Shaping a nanobody against an S4 domain protein

The surface this nanobody covers is a patch of short strands and their neighbouring loops, where valines and glycines mix with charged side chains. It belongs to an RNA-binding S4 domain-containing protein from Sphingomonas.

Target sequence: MADTTLRLDQFLCFARFARTRSIAQALIGEGHIRLDGRAIHKSSAQVKVGSVLGLPVGGQVRVVRVEAIPDRRGPAPEAQACYRDLV

Starting nanobody: EVQLVESGGGLVQPGGSLRLSCAASGFTLDDDLMSWVRQAPGKGLEWVSYIYLGDGFINYADSVKGRFTISRDNSKNTLYLQMNSLRAEDTASYYCARISFKEGGKIVWGQGTLVTVSS

Folding the sequences together gives this model.
């Protein structure tokens, strides 16, 4: 079976880095999101376990590793279990 | 083996400058995230600056922005932190760290170099 992946815009929404998918798409379009070290402008970029995201949050940049692929936008603890802060 | 060795720490007066070096071995500085992180006595880790080596994008913590400059010299496989206008609150052990994107975010840390800012 292929590895489970999710679109970047869906991941940002389901993991609660953006409130809605439209907000996630806008954030990606601004070019401030990094996937595995690369600035990404495509909302359809694929995220998998082991992907490293650089995210602008509250005036800071977070670097997180994807630990699980969420299948829904669940409660905050479920979302938080899907990633780990690296720094 | 991947190793990071920091140097350049020492005692400096407030308002002074220091340049820290982080010599890398066992990998080439070309497509990773490199970071400077500090730990003040009795406190937790605080990121200071990082650079995405692939495209050269740099970010700084607000507390050091305008005073510290991260840079690299690929010919020497070395990362630098130029620290100007030093303050007592900059006193800390300074570590460089490498995050490997190809290895799913694996981190290698240096041993640290102590910076003391005091009269």
């Amino acid at each position: 079976m292929a590895d489970t992946t999710l679109r970047l815009d869906q991941f940002l929404c389901f993991a609660r880095f953006a409130r809605t998918r439209s907000i996630a798409q806008a954030l990606i379009g601004e070019g401030h999101i990094r996937l595995d070290g690369r600035a990404i402008h495509k909302s359809s970029a694929q995220v998998k376990v082991g992907s490293v995201l650089g995210l602008p949050v509250g005036g800071q940049v977070r670097v997180v590793r994807v630990e699980a692929i969420p299948d829904r936008r669940g409660p905050a603890p479920e979302a938080q279990a899907c990633y780990r802060d690296l720094v | 083996e991947v190793q990071l060795v920091e140097s350049g720490g020492g005692l400096v007066q407030p308002g002074g400058s220091l340049r820290l070096s982080c010599a890398a071995s066992g990998f080439t500085l070309d497509d990773d995230l490199m970071s400077w992180v500090r730990q003040a006595p009795g406190k937790g880790l605080e990121w200071v600056s990082y650079i995405y080596l692939g495209d050269g994008f740099i970010n700084y913590a607000d507390s050091v922005k305008g005073r510290f400059t991260i840079s690299r010299d690929n010919s020497k496989n070395t990362l630098y932190l130029q620290m100007n206008s030093l303050r007592a609150e900059d006193t800390a052990s300074y570590y460089c760290a490498r995050i490997s994107f190809k290895e799913g975010g694996k981190i290698v840390w240096g041993q640290g170099t102590l910076v003391t800012v005091s009269s």

Nothing here was measured: the structures and the effects on binding are all computed predictions. Residues are numbered sequentially along each chain, not by an antibody scheme. Each step makes substitutions in the incumbent, the best design so far, and is compared with it.

What does Y52F/G105D do to the starting design? The binder's Tyr52, in CDR2, rests against target Arg34 and Gly37, while Gly105, in CDR3, grazes target Val52 and Leu86.

Result: The pair is predicted to be harmful and is dropped. The variant has no reliable placement on the target, and neither substitution can be blamed alone.

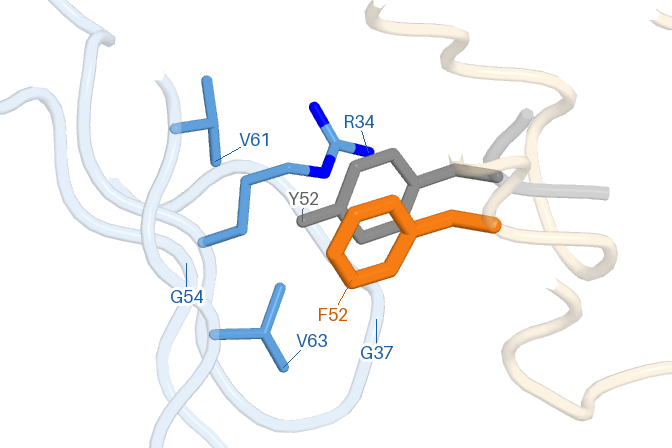
Y52F near Arg34, Gly37 and Val61, with the old side chain gray, the new one orange and target residues blue. These views use one predicted model apiece and draw its polar contacts as dashes; the text goes by what most predictions agree on, which may be fewer bonds.

What about N59L? Asn59, in CDR2, only brushes target Val61.

Result: This is predicted to be helpful, and Leu59 joins the incumbent. It lies against target Pro56, Gly59 and Gln60, a largely nonpolar spot that probably suits leucine better than an amide. The binder also shifts: its Leu33 moves from target Val63 to Val61, and its framework Trp47 reaches target Val87.

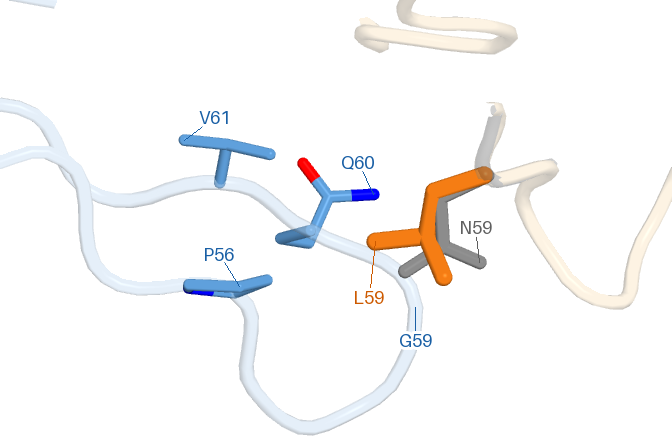
N59L with target Pro56, Gly59, Gln60 and Val61.

How does I107V fare? Ile107, in CDR3, sits against target Val87.

Result: The trim is predicted to be harmless, but with no gain the incumbent stays. Val107 meets target Leu86 in a shifted pose, perhaps trading one hydrophobic contact for a similar one.

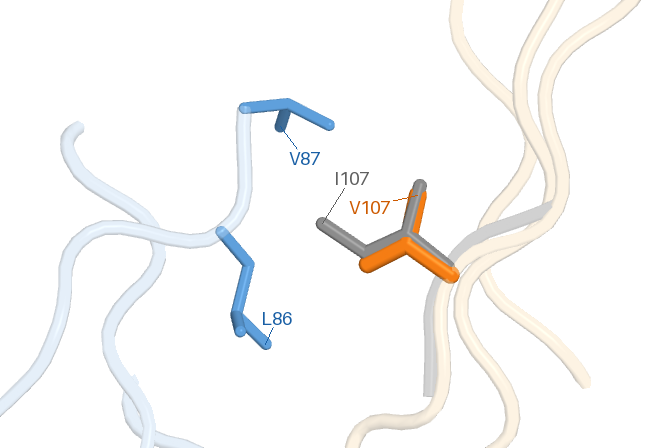
I107V with target Leu86 and Val87.

What happens with Y52F alone? The binder's Tyr52 now hydrogen-bonds to the backbone of target His32 and leans on Arg34 and Val61.

Result: Removing the hydroxyl is predicted to be helpful, so Phe52 is kept. The ring gives up the hydrogen bond, holds Arg34 and Val61, and adds Pro56. Closer nonpolar packing seems to be worth more here than the polar link.

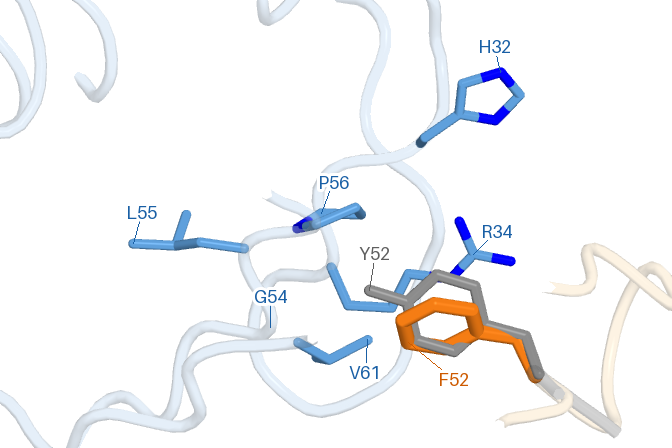
Y52F with target His32, Arg34, Pro56 and Val61.

What is the effect of G105S? The binder's Gly105 makes only glancing contact with target Val52 and Leu86.

Result: It is predicted to be very harmful, leaving no dependable pose, and glycine stays. The loop may need glycine's flexibility or lack room for a side chain. That would also fit the first step, which put aspartate here, though in a different background.

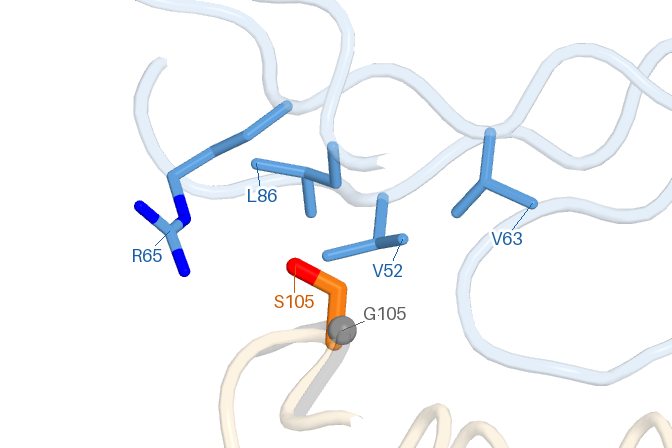
G105S with target Val52, Val63, Arg65 and Leu86.

How does L29F/G104Q compare? Leu29, in CDR1, has no lasting contact with the target, and Gly104, in CDR3, hydrogen-bonds through its backbone to target Arg65.

Result: Together they are predicted to be helpful, and both carry forward. Gln104 also hydrogen-bonds to Arg65, Phe29 stays off the interface, and binder Ile99 moves from target Val63 to Val87. Glutamine's amide is a natural partner for arginine, but the credit cannot be divided between the substitutions.

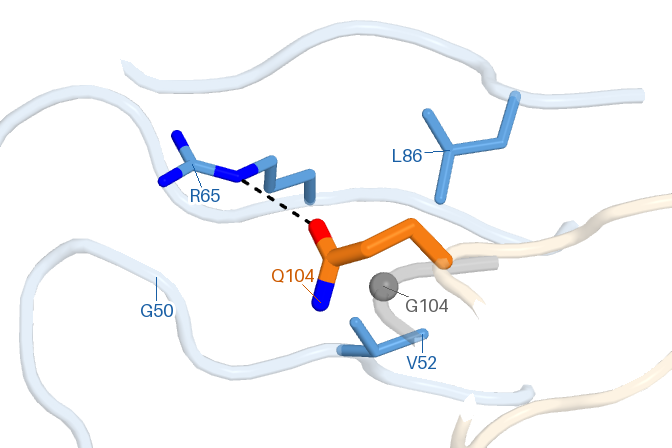
G104Q with target Val52, Arg65 and Leu86.

What comes of F57E? Phe57, in CDR2, lies on target His32 and Pro56.

Result: The prediction is that this is very harmful, and it is discarded. Glu57 forms a salt bridge with target Arg34, but the pose shifts and binder Phe52 loses Pro56 and Val61. The charge pair apparently cannot repay the lost aromatic packing.

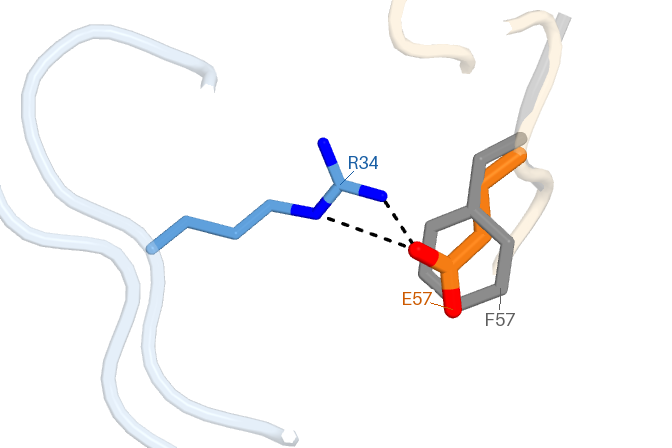
F57E with target Arg34.

And F52K? The binder's Phe52 nestles among target Arg34, Pro56 and Val61.

Result: Lysine is predicted to be very harmful, with no trustworthy pose remaining, so Phe52 stays. The likely trouble is a positive charge beside Arg34 in place of a ring that covered nonpolar surface.

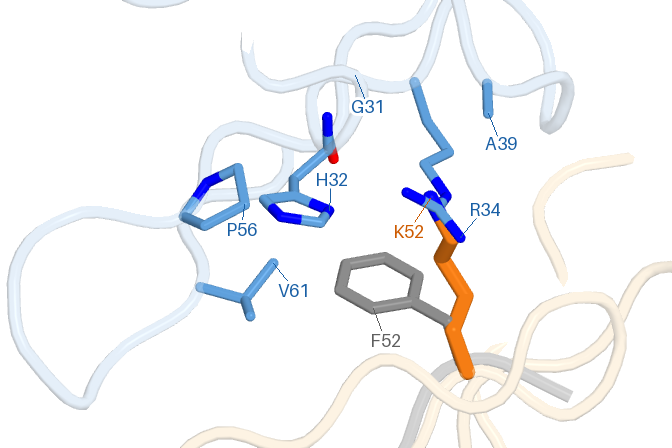
F52K with target His32, Arg34, Pro56 and Val61.

What does F52Y do in this background? It adds a hydroxyl to the ring contacting target Arg34, Pro56 and Val61.

Result: The reversal is predicted to be harmful and is not kept. Tyr52 regains its hydrogen bond to the His32 backbone but loses Pro56, mirroring the fourth step and supporting the same reading.

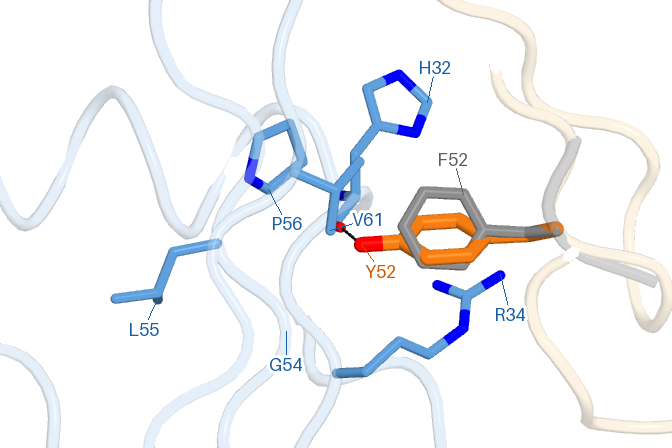
F52Y with target His32, Arg34, Pro56 and Val61.

How about D31N/K102E? Asp31, in CDR1, sits against target Gly37, while Lys102, in CDR3, has no consistent target partner.

Result: These are predicted to be harmless, and the incumbent stands. Asn31 only skims Gly37, and Glu102 finds no partner either. Both charges appear peripheral.

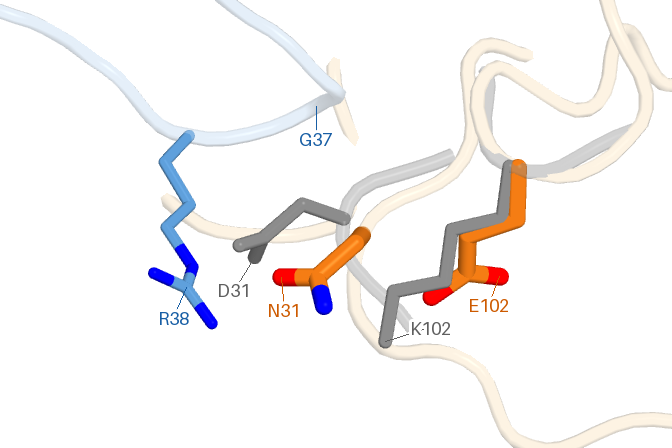
D31N/K102E with target Gly37 and Arg38.

What does I107V do to the present incumbent? The binder's Ile107 still rests on target Val87.

Result: Again the substitution is predicted to be harmless and is not adopted. Val107 hardly reaches Val87, suggesting that the extra carbon contributes little.

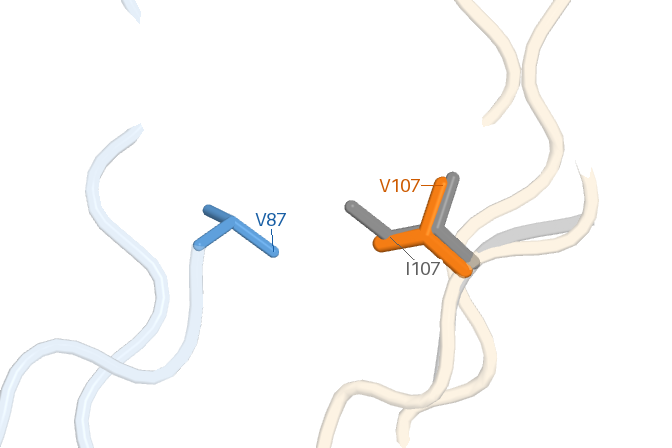
I107V with target Val87.

What follows from Y50I? Tyr50, in CDR2, hydrogen-bonds to target Gln60 and lies against both Gln60 and Val61.

Result: A very harmful effect is predicted, so Tyr50 remains. Ile50 contacts target Val87 instead, and in the shifted pose binder Trp47 loses its backbone hydrogen bond to Gln60. Isoleucine has neither ring nor hydroxyl, and both may help hold the binder in place.

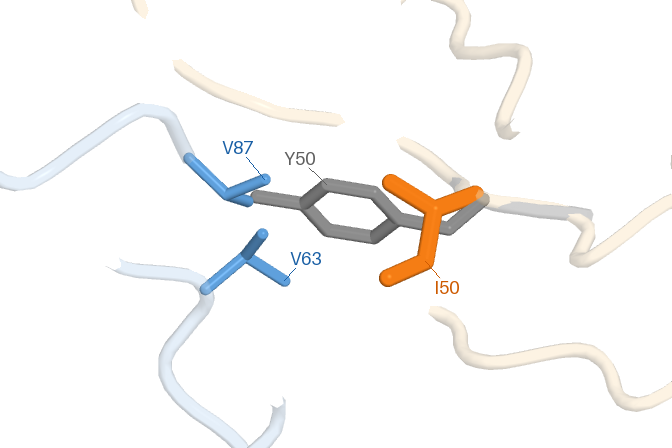
Y50I with target Val63 and Val87.

What does D31N do by itself? The binder's Asp31 contacts target Gly37.

Result: It is predicted to be harmless, leaving the incumbent unchanged. Contact with Gly37 weakens as before, and the negative charge looks dispensable.

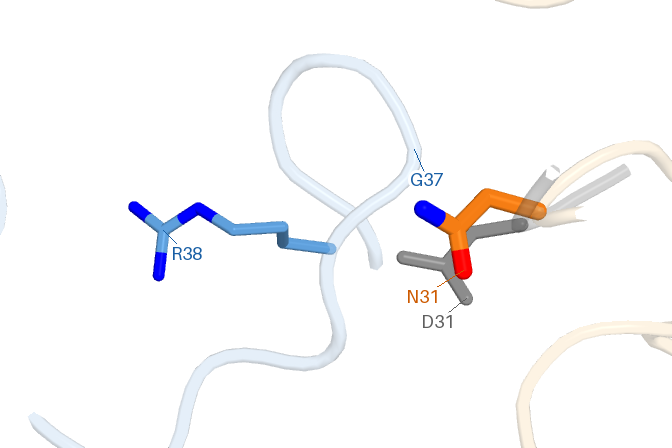
D31N with target Gly37 and Arg38.

How does Y50F/F57R turn out? The binder's Tyr50 engages target Gln60 and Val61, and its Phe57 covers His32 and Pro56.

Result: This combination is predicted to be very harmful and is set aside. The pose shifts, with Phe50 on target Val61, Val63 and Val87 but no longer bonded to Gln60, and Arg57 close to the like charge of Arg34. Either could be responsible, though both charged replacements for Phe57 accompany large losses, which points to a need for the ring.

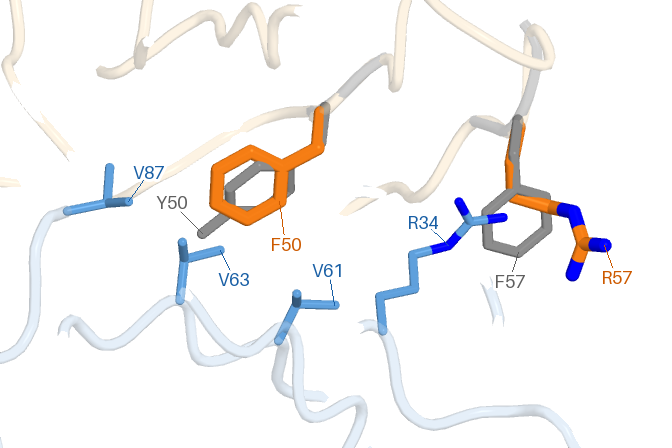
Y50F/F57R with target Arg34, Val61, Val63 and Val87.

What is the outcome of L33T? Leu33, in CDR1, presses on target Val61.

Result: Threonine is predicted to be very harmful, and leucine is retained. Thr33 makes no stable contact, probably being too short and polar for this spot. Binder Gln104 also loses its hydrogen bond to Arg65, for reasons the contacts do not explain.

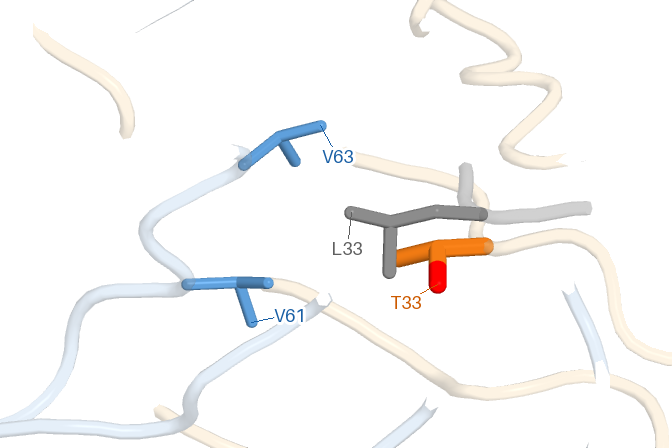
L33T with target Val61 and Val63.

What about F101P? Phe101, in CDR3, spans target Arg34, Gly37, Gly54 and Val63.

Result: This is predicted to be very harmful, so Phe101 stays. Pro101 touches target Asp36 and Val52 instead, the pose shifts, and both Trp47 and Tyr50 of the binder lose hydrogen bonds to Gln60. Proline likely cannot cover the flat surface that the glycines leave open, and it may also bend the loop.

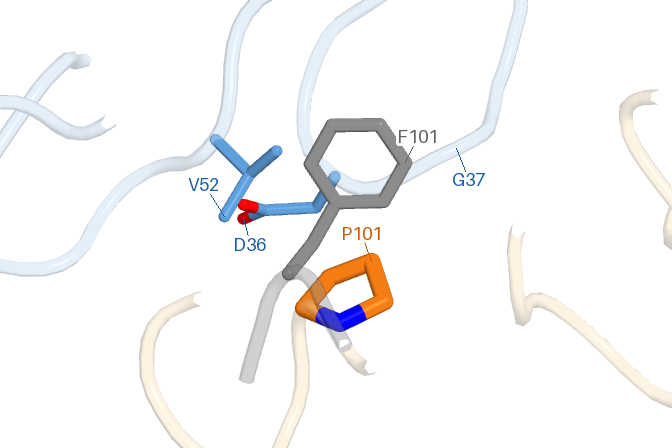
F101P with target Asp36, Gly37 and Val52.

The best design overall carries L29F/Y52F/N59L/G104Q. It is predicted to bind far better than the start, with a confidently modelled interface.

Final nanobody: EVQLVESGGGLVQPGGSLRLSCAASGFTFDDDLMSWVRQAPGKGLEWVSYIFLGDGFILYADSVKGRFTISRDNSKNTLYLQMNSLRAEDTASYYCARISFKEQGKIVWGQGTLVTVSS

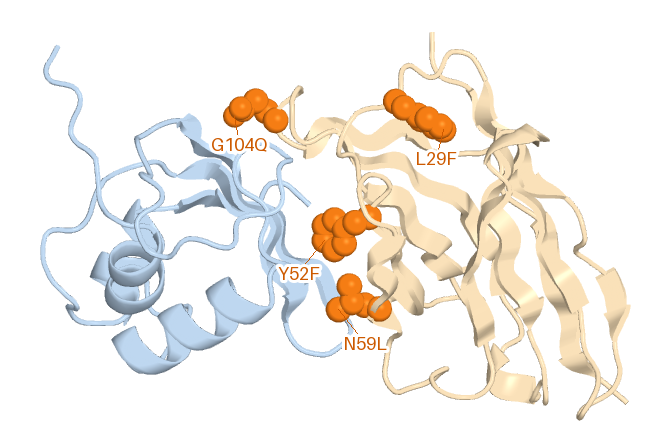
The final complex, with the target pale blue, the binder pale orange and side chains that differ from the start as orange spheres.

For this target, the predictions favor nonpolar cover around Pro56 and Val61, supplied by the binder's Leu33, Phe52, Phe57 and Leu59, with Phe101 spreading toward target Val63. Polar links accompany that core: binder Tyr50 and Trp47 to Gln60, Gln104 to Arg65, and Asp55 to Arg34, although Trp47 and Asp55 were never varied. Binder positions 31 and 102 tolerate the charge changes tried, and 107 accepts valine.

The predictions also favor keeping the binder's Gly105 and Tyr50, and they argue against shrinking Leu33 or Phe101, adding a hydroxyl to Phe52, or putting charges at 52 or 57. At those two positions, a new hydrogen bond or salt bridge is not expected to make up for a well-seated ring.